The starting design is a 121-residue nanobody with no settled place on its target: the model cannot say with confidence how the two fit together. The target is the CRISPR-associated endoribonuclease Cas2 from Bacillales.

Target sequence: MIRVICYDVKDDKRRNKLFKFLKDYGQWVQYSVFELKCSDIEWIQVEHRLKSMLSGDDSLCVYQLCKSCTKKIHYDQKLSENLKEQQTNIM

Starting nanobody: QVQLVESGGGLVQAGGSLRLSCTASGYTSGIKVMAWYRQAPGKERELVAAISDGGTTGYADSVKGRFTISRDNTKNTVSLQMDSLKPEDTAVYYCNALQNDYRRRETYEFWGQGTQVTVSS

Modelled complex:
């Protein structure tokens, strides 16, 4: 199960802060789109922190995908390669 | 500054119940999420239950259906009702609070000292 985070943040500084925060919980898919793998209980705290970074000019949309829906996600070849590269970390 | 004080821990037989309580004092304005964590000997601290100021709750799978978190915003108190306790629930339970500072766009985290819960078989 994953949550897809779609955001529209006007300010560059605020957007960079949001990006760095989301990197701790998930993978960057493409401009303004992250996929988070966190539990429902973790999400209560993560959602709160996300909202604290936003201003009235910003928007946030979250899609929660069940396990079966997550398996149906289609990535084009470029995105698939980028996601694999993000998972290639020194432990 | 926010101070968190837990109470209600103790020794109970398996199948029994306990109610934990945590009261926040000090500058409590802006506390958005209160939570209970627990840490058993030799294990990492884990999130057990959380509740937002709007009443949204969440539970770890291991306690779902047995534990109930509730919050009294007028007293700045969060409670954890623990029913059908198992020896696996034995741990130190910690109160946690997240507080927003909207002027600085920061989130502060506070912890209580912890209260011991021991479930005997």
């Amino acid at each position: 199960m994953i949550r897809v985070i779609c955001y529209d943040v006007k300010d560059d500084k605020r957007r960079n802060k949001l990006f760095k925060f989301l990197k701790d919980y998930g993978q960057w898919v493409q401009y303004s789109v992250f996929e988070l793998k966190c539990s429902d209980i973790e999400w209560i705290q993560v959602e709160h922190r996300l909202k604290s970074m936003l201003s009235g000019d910003d928007s946030l949309c979250v899609y929660q995908l069940c396990k079966s829906c997550t398996k149906k996600i289609h990535y084009d070849q470029k995105l698939s390669e980028n996601l694999k590269e993000q998972q290639t970390n020194i432990m | 500054q926010v101070q968190l004080v837990e109470s209600g821990g103790g020794l109970v037989q398996a199948g029994g119940s306990l109610r934990l309580s945590c009261t926040a004092s000090g500058y409590t304005s802006g506390i958005k999420v209160m939570a209970w964590y627990r840490q058993a000997p030799g294990k990492e601290r884990e999130l057990v239950a959380a509740i937002s100021d709007g009443g949204t709750t969440g539970y770890a799978d291991s306690v779902k259906g047995r534990f109930t978190i509730s919050r009294d915003n007028t007293k700045n108190t969060v409670s954890l009702q623990m029913d059908s306790l198992k020896p696996e629930d034995t741990a130190v339970y910690y109160c946690n609070a997240l507080q927003n500072d909207y002027r600085r766009r920061e989130t502060y985290e506070f912890w209580g000292q912890g209260t011991q819960v021991t479930v005997s078989s």

All structures and outcomes here come from computation, not experiment. Residues are numbered sequentially along each chain, without an antibody numbering scheme. Every mutation is in the nanobody, and each round is compared with its parent, the best design so far.

## Round 1: K32Y+N100K

K32Y+N100K, which alters the CDR1 and CDR3 loops, underperforms the starting design in silico. Neither design can be placed reliably on Cas2, so there are no contacts to explain the difference. The starting design remains the parent.

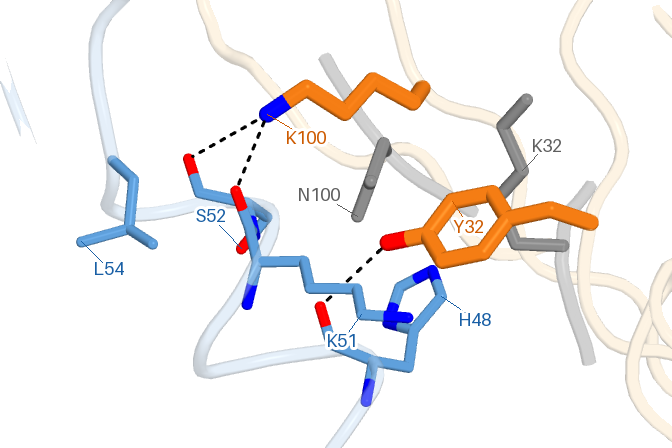
K32Y and N100K with target H48, K51, S52 and L54, with old side chains in gray, new ones in orange and target residues in blue. Throughout, dashed lines are the polar contacts of just the one model drawn; the text goes by what most predictions agree on, which may be fewer bonds.

## Round 2: R105S+T107I

With R105S+T107I in CDR3, the nanobody is less likely to bind, by the model. The pair removes a positive charge and trades a threonine for a hydrophobic isoleucine. Placement is uncertain before and after, leaving the cause unclear, and both mutations are dropped.

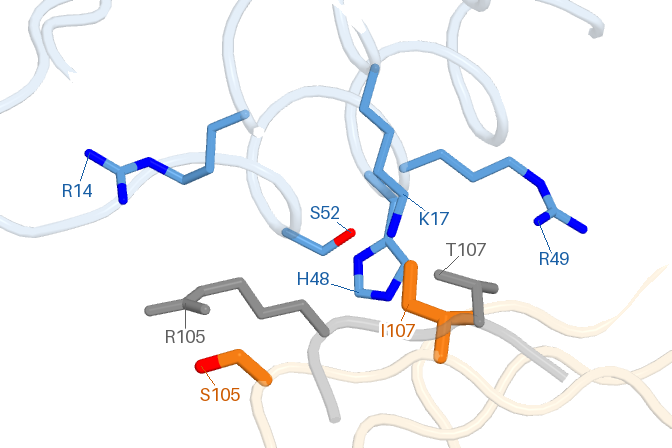
R105S and T107I with target R14, K17, H48, R49 and S52.

## Round 3: G30N+T57S

G30N+T57S outperforms the parent in silico, and both mutations are carried forward. The nanobody now takes a defined position against a helical face of Cas2. Its N30, in CDR1, makes no consistent contact, while S57, in CDR2, only grazes target I44. Such sparse contacts do not explain the gain. An effect on loop shape is possible, and could come from either mutation.

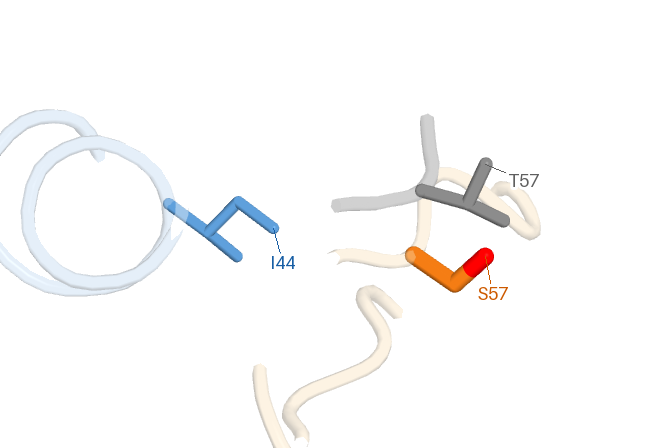
T57S with target I44.

## Round 4: V33L+S57T

V33L+S57T makes binding far less likely, by the model, and is discarded. In the parent, V33 of CDR1 nestles against target I44, Q45 and H48, and S57 brushes target I44. The variant loses this defined arrangement. Leucine may be too long for the space valine fills, but S57T also undoes part of the previous round, so the blame cannot be assigned.

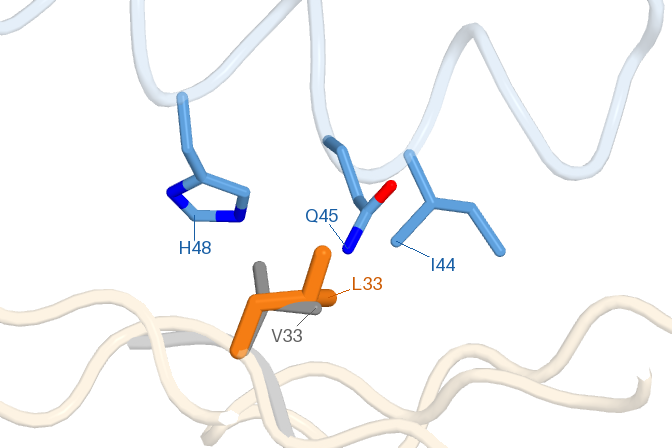
V33L overlaid on the parent's pose, with target I44, Q45 and H48.

## Round 5: N100Y

The single CDR3 mutation N100Y underperforms in silico. The parent's N100 rests against target S52, whereas with tyrosine the model no longer settles on a complex. A large aromatic ring probably fits poorly where the compact amide sits, and asparagine stays.

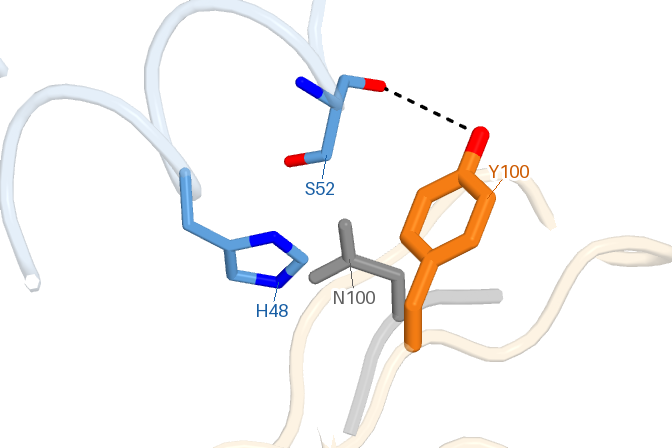
N100Y with target H48 and S52.

## Round 6: D53P

By the model, D53P in CDR2 is less likely to bind than the parent. Nanobody D53 has only a glancing contact with target H48, yet replacing it leaves the whole placement uncertain. Proline restricts the backbone and lacks an amide hydrogen, so it may distort the loop. The parent is unchanged.

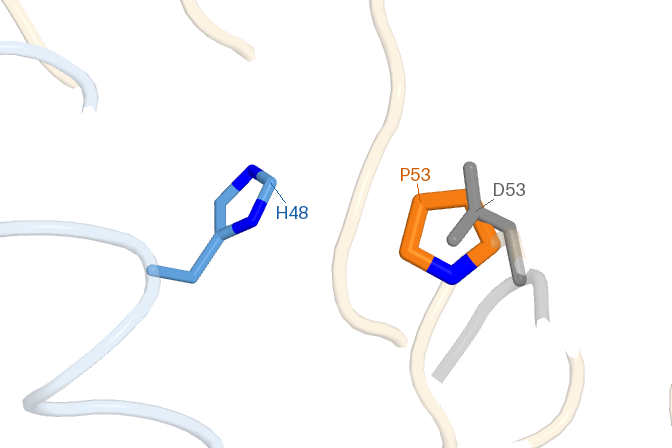
D53P with target H48.

## Round 7: A35L+T107V

A35L+T107V performs about level with the parent in silico and is not adopted. In CDR1, A35 skims target Q45, while L35 finds no lasting partner. In CDR3, valine preserves T107's packing against target R49 but lacks the hydroxyl that hydrogen-bonds to target S52.

Elsewhere, nanobody N100 gains a hydrogen bond to target H48, V33 leaves target I44, and Y37 and N96 lose their hydrogen bonds to target Q45. The contacts do not readily explain why these losses cost so little.

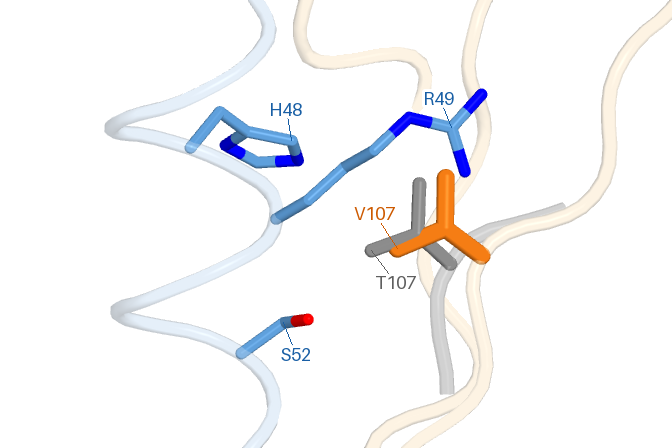
T107V with target H48, R49 and S52.

## Round 8: S52E

S52E, in CDR2, outperforms the parent in silico by a wide margin and becomes the new parent. The nanobody's serine hardly reaches target H48, but glutamate forms a hydrogen bond with it. Its longer side chain ends in a carboxylate, a good acceptor for a histidine ring NH, which plausibly underlies the gain. Nanobody Y102, in CDR3, also comes to lie against the target's own S52.

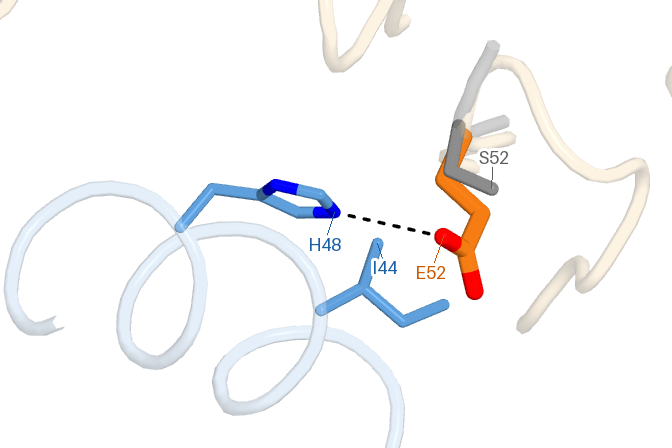
S52E with target I44 and H48.

## Round 9: G58Y+N100Y

The model finds G58Y+N100Y far less likely to bind, so neither mutation is kept. In the parent, G58 of CDR2 lightly touches target I41 and I44, while N100 hydrogen-bonds to the backbone of target H48 and leans on target S52. The variant has no dependable placement. Crowding is plausible at both sites, but N100Y already underperforms alone in round 5, so the share due to G58Y is unknown.

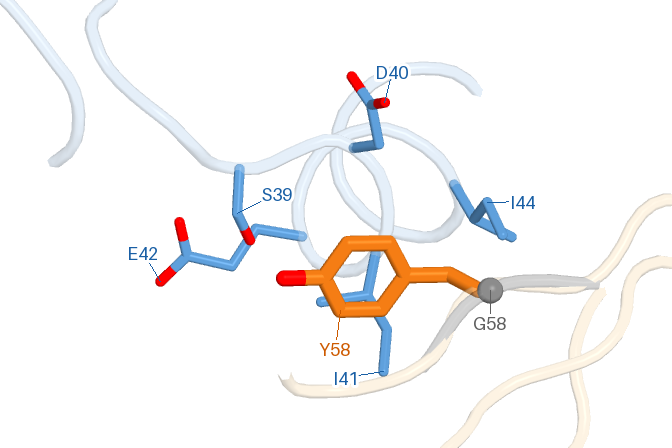
G58Y overlaid on the parent's pose, with target S39, D40, I41, E42 and I44.

## Round 10: E52D+R105G

E52D+R105G is more likely to bind, by the model, and both mutations pass into the parent. The shorter D52 retains the hydrogen bond to target H48 and now packs against it too, while nanobody T56 gains contact with target I44.

In CDR3, R105 lies against target R14 and M53, which brings two positive charges together. Glycine gives up that packing and removes the likely repulsion, while keeping the backbone hydrogen bond to target K17. A closer fit in CDR2, charge relief in CDR3, or both could account for the result.

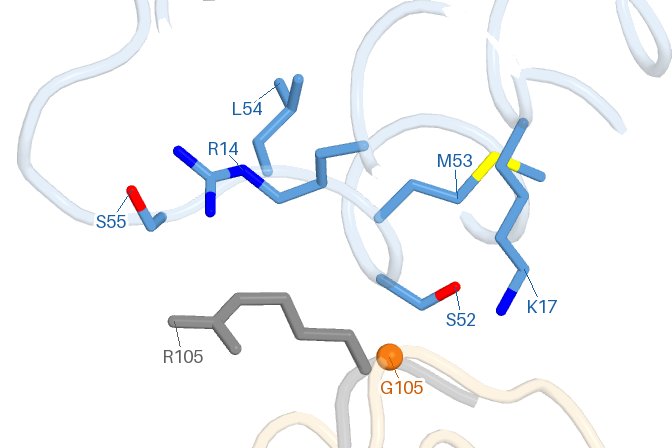
R105G with target R14, K17, M53 and neighboring residues.

## Round 11: T56V+E109K

In silico, T56V+E109K underperforms and is set aside. Valine at CDR2 position 56 still meets target I44, although nanobody A50 loses its contact with that residue. In CDR3, the salt bridge from E109 to target R49 gives way to a lysine near the same arginine. Turning attraction into repulsion is the likelier cause, though the pair does not isolate it.

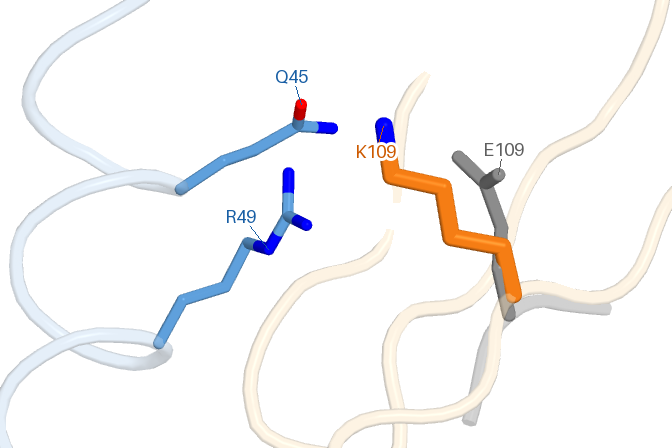
E109K with target Q45 and R49.

## Round 12: G58F+L98Y

G58F+L98Y underperforms heavily in silico, and the parent stands. Its L98, in CDR3, fits against target Q45 and R49, and G58 just reaches target I41 and I44. With aromatic rings at both positions, the model cannot seat the nanobody reliably. Either ring might need more room than the helix surface allows.

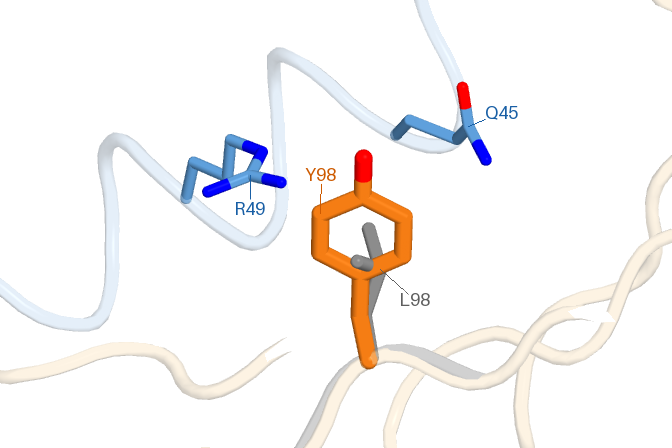
L98Y overlaid on the parent's pose, with target Q45 and R49.

## Round 13: T56S+T107V

By the model, T56S+T107V is far less likely to bind, and it is rejected. Without threonine's methyl group, nanobody position 56 goes from packing against target I44 to merely brushing it. V107 again keeps contact with target R49 and loses the hydrogen bond to target S52. Since T107V belongs to a neutral pair in round 7, suspicion falls on T56S or the combination, but both the parent and the partner mutation differ here.

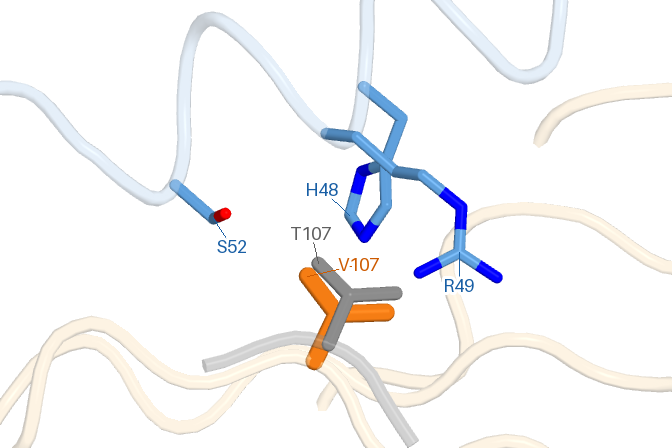
T107V with target H48, R49 and S52.

## Round 14: Y102P

Y102P, in CDR3, underperforms the parent in silico. Tyrosine lies against target S52, while proline makes no persistent contact. Nanobody N100 also loses its hydrogen bond to the backbone of target H48, suggesting that proline reshapes the loop as well as removing a packing surface. Tyrosine is retained.

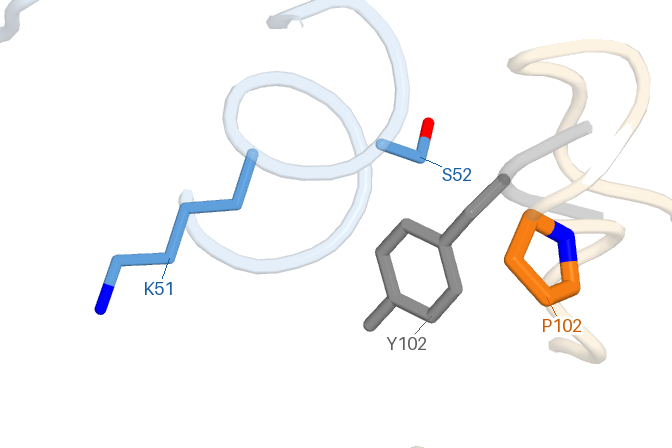
Y102P with target K51 and S52.

## Round 15: N96D+L98A

The CDR3 pair N96D+L98A sharply underperforms in silico and is dropped. D96 loses the hydrogen bond that asparagine makes to target Q45, and A98 touches target H48 in place of leucine's contacts with target Q45 and R49.

The disturbance spreads. Nanobody V33 and Y37 both let go of target Q45, framework L47 leaves target E42, and nanobody D52 ends up near the similarly negative target E47. The breakdown around target Q45 is a likely explanation, whichever mutation starts it.

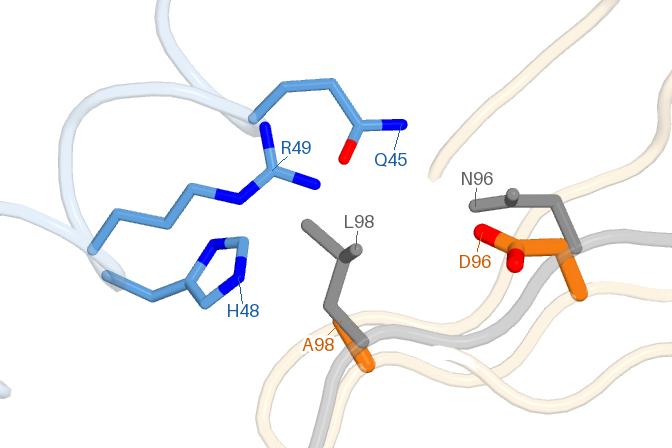
N96D and L98A with target Q45, H48 and R49.

## Round 16: V33T+G58D

With V33T+G58D, binding is far less likely, by the model, and the parent is kept. V33's packing against target I44, Q45 and H48 and G58's light contact with target I41 and I44 give way to an uncertain placement. Both mutations introduce polar groups beside hydrophobic isoleucines, where shedding water could be costly, but their effects cannot be separated.

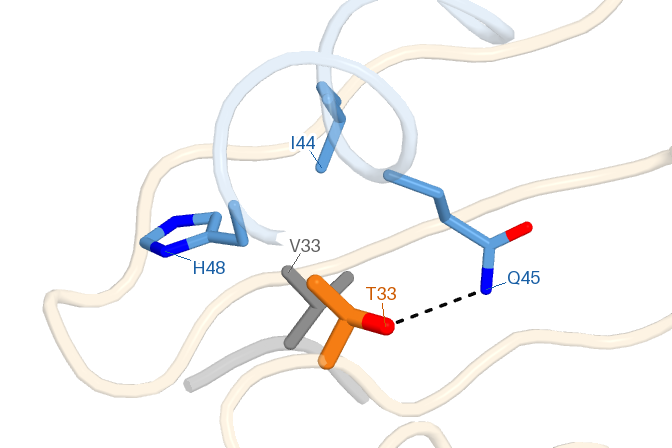
V33T overlaid on the parent's pose, with target I44, Q45 and H48.

## Round 17: V33N

V33N alone greatly underperforms in silico. Where valine fits against target I44, Q45 and H48, asparagine leaves the model without a trustworthy complex. This isolates position 33 as sensitive, and valine stays. A need for a compact, nonpolar side chain would also fit the paired results with the larger leucine and the polar threonine.

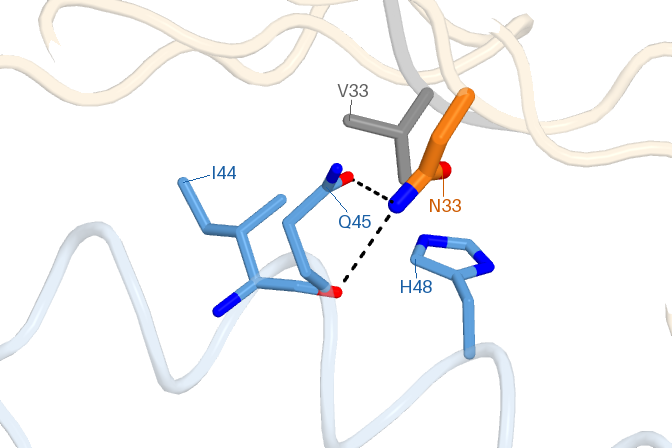
V33N with target I44, Q45 and H48.

## Round 18: E109D

E109D leaves the nanobody less likely to bind, by the model, and is not adopted. Glutamate and aspartate both form a salt bridge with target R49, so the type of contact does not explain the drop. The shorter aspartate may reach the arginine with poorer geometry.

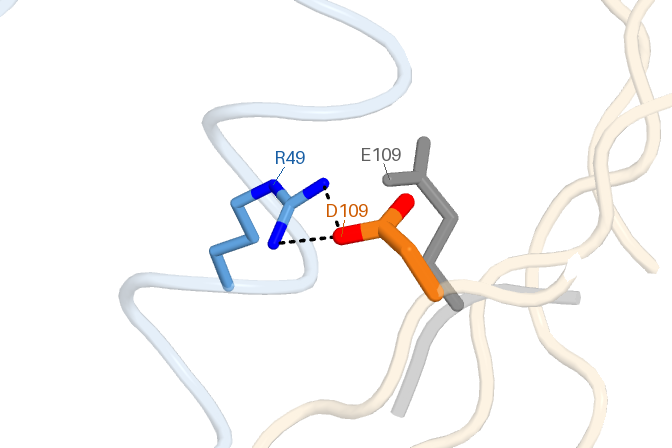
E109D with target R49.

## The resulting design

The best design overall comes from round 10 and carries G30N+S52D+T57S+R105G relative to the start. It far outperforms the starting nanobody in silico, and its interface is predicted with moderate confidence.

Final nanobody: QVQLVESGGGLVQAGGSLRLSCTASGYTSNIKVMAWYRQAPGKERELVAAIDDGGTSGYADSVKGRFTISRDNTKNTVSLQMDSLKPEDTAVYYCNALQNDYRRGETYEFWGQGTQVTVSS

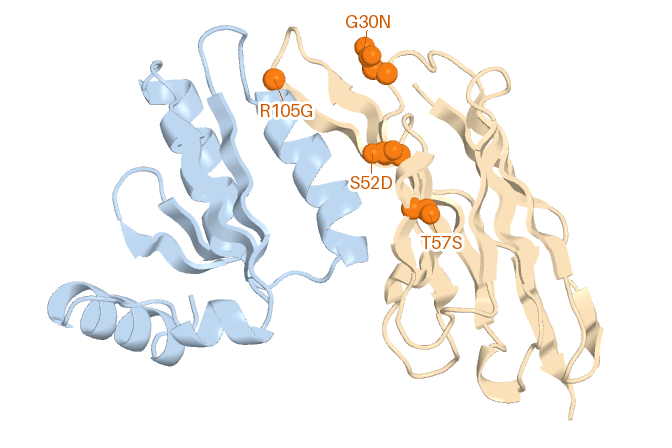
The final complex, with Cas2 in pale blue, the nanobody in pale orange and side chains that differ from the start as orange spheres.

The predictions favor a binder that follows the helical face of Cas2 from I41 to M53. Target I41 and I44 call for modestly sized packing partners, supplied by nanobody V33, L47, A50 and T56, with the clearest evidence for valine at 33. Target Q45 takes hydrogen bonds from nanobody Y37 and N96, with the aliphatic L98 alongside. Target H48 favors a carboxylate at nanobody position 52, the only gain traced to a single mutation, and also meets nanobody K32 and, through its backbone, the small amide of N100.

In CDR3, Y102 provides aromatic packing and T107 a hydrogen bond for target S52. The target's basic residues suit acidic partners: nanobody E106 pairs with target K17, and E109 with target R49, where glutamate is preferred to aspartate. Nanobody position 105 can bond to target K17 through its backbone alone.

The predictions argue against proline at nanobody positions 53 and 102, tyrosine at 100 and asparagine at 33. Less certainly, because the evidence comes from paired mutations, they also disfavor positive charge facing target R14 or R49, bulky or charged replacements for nanobody G58, and changes that strip packing or hydrogen bonds from target I44 and Q45.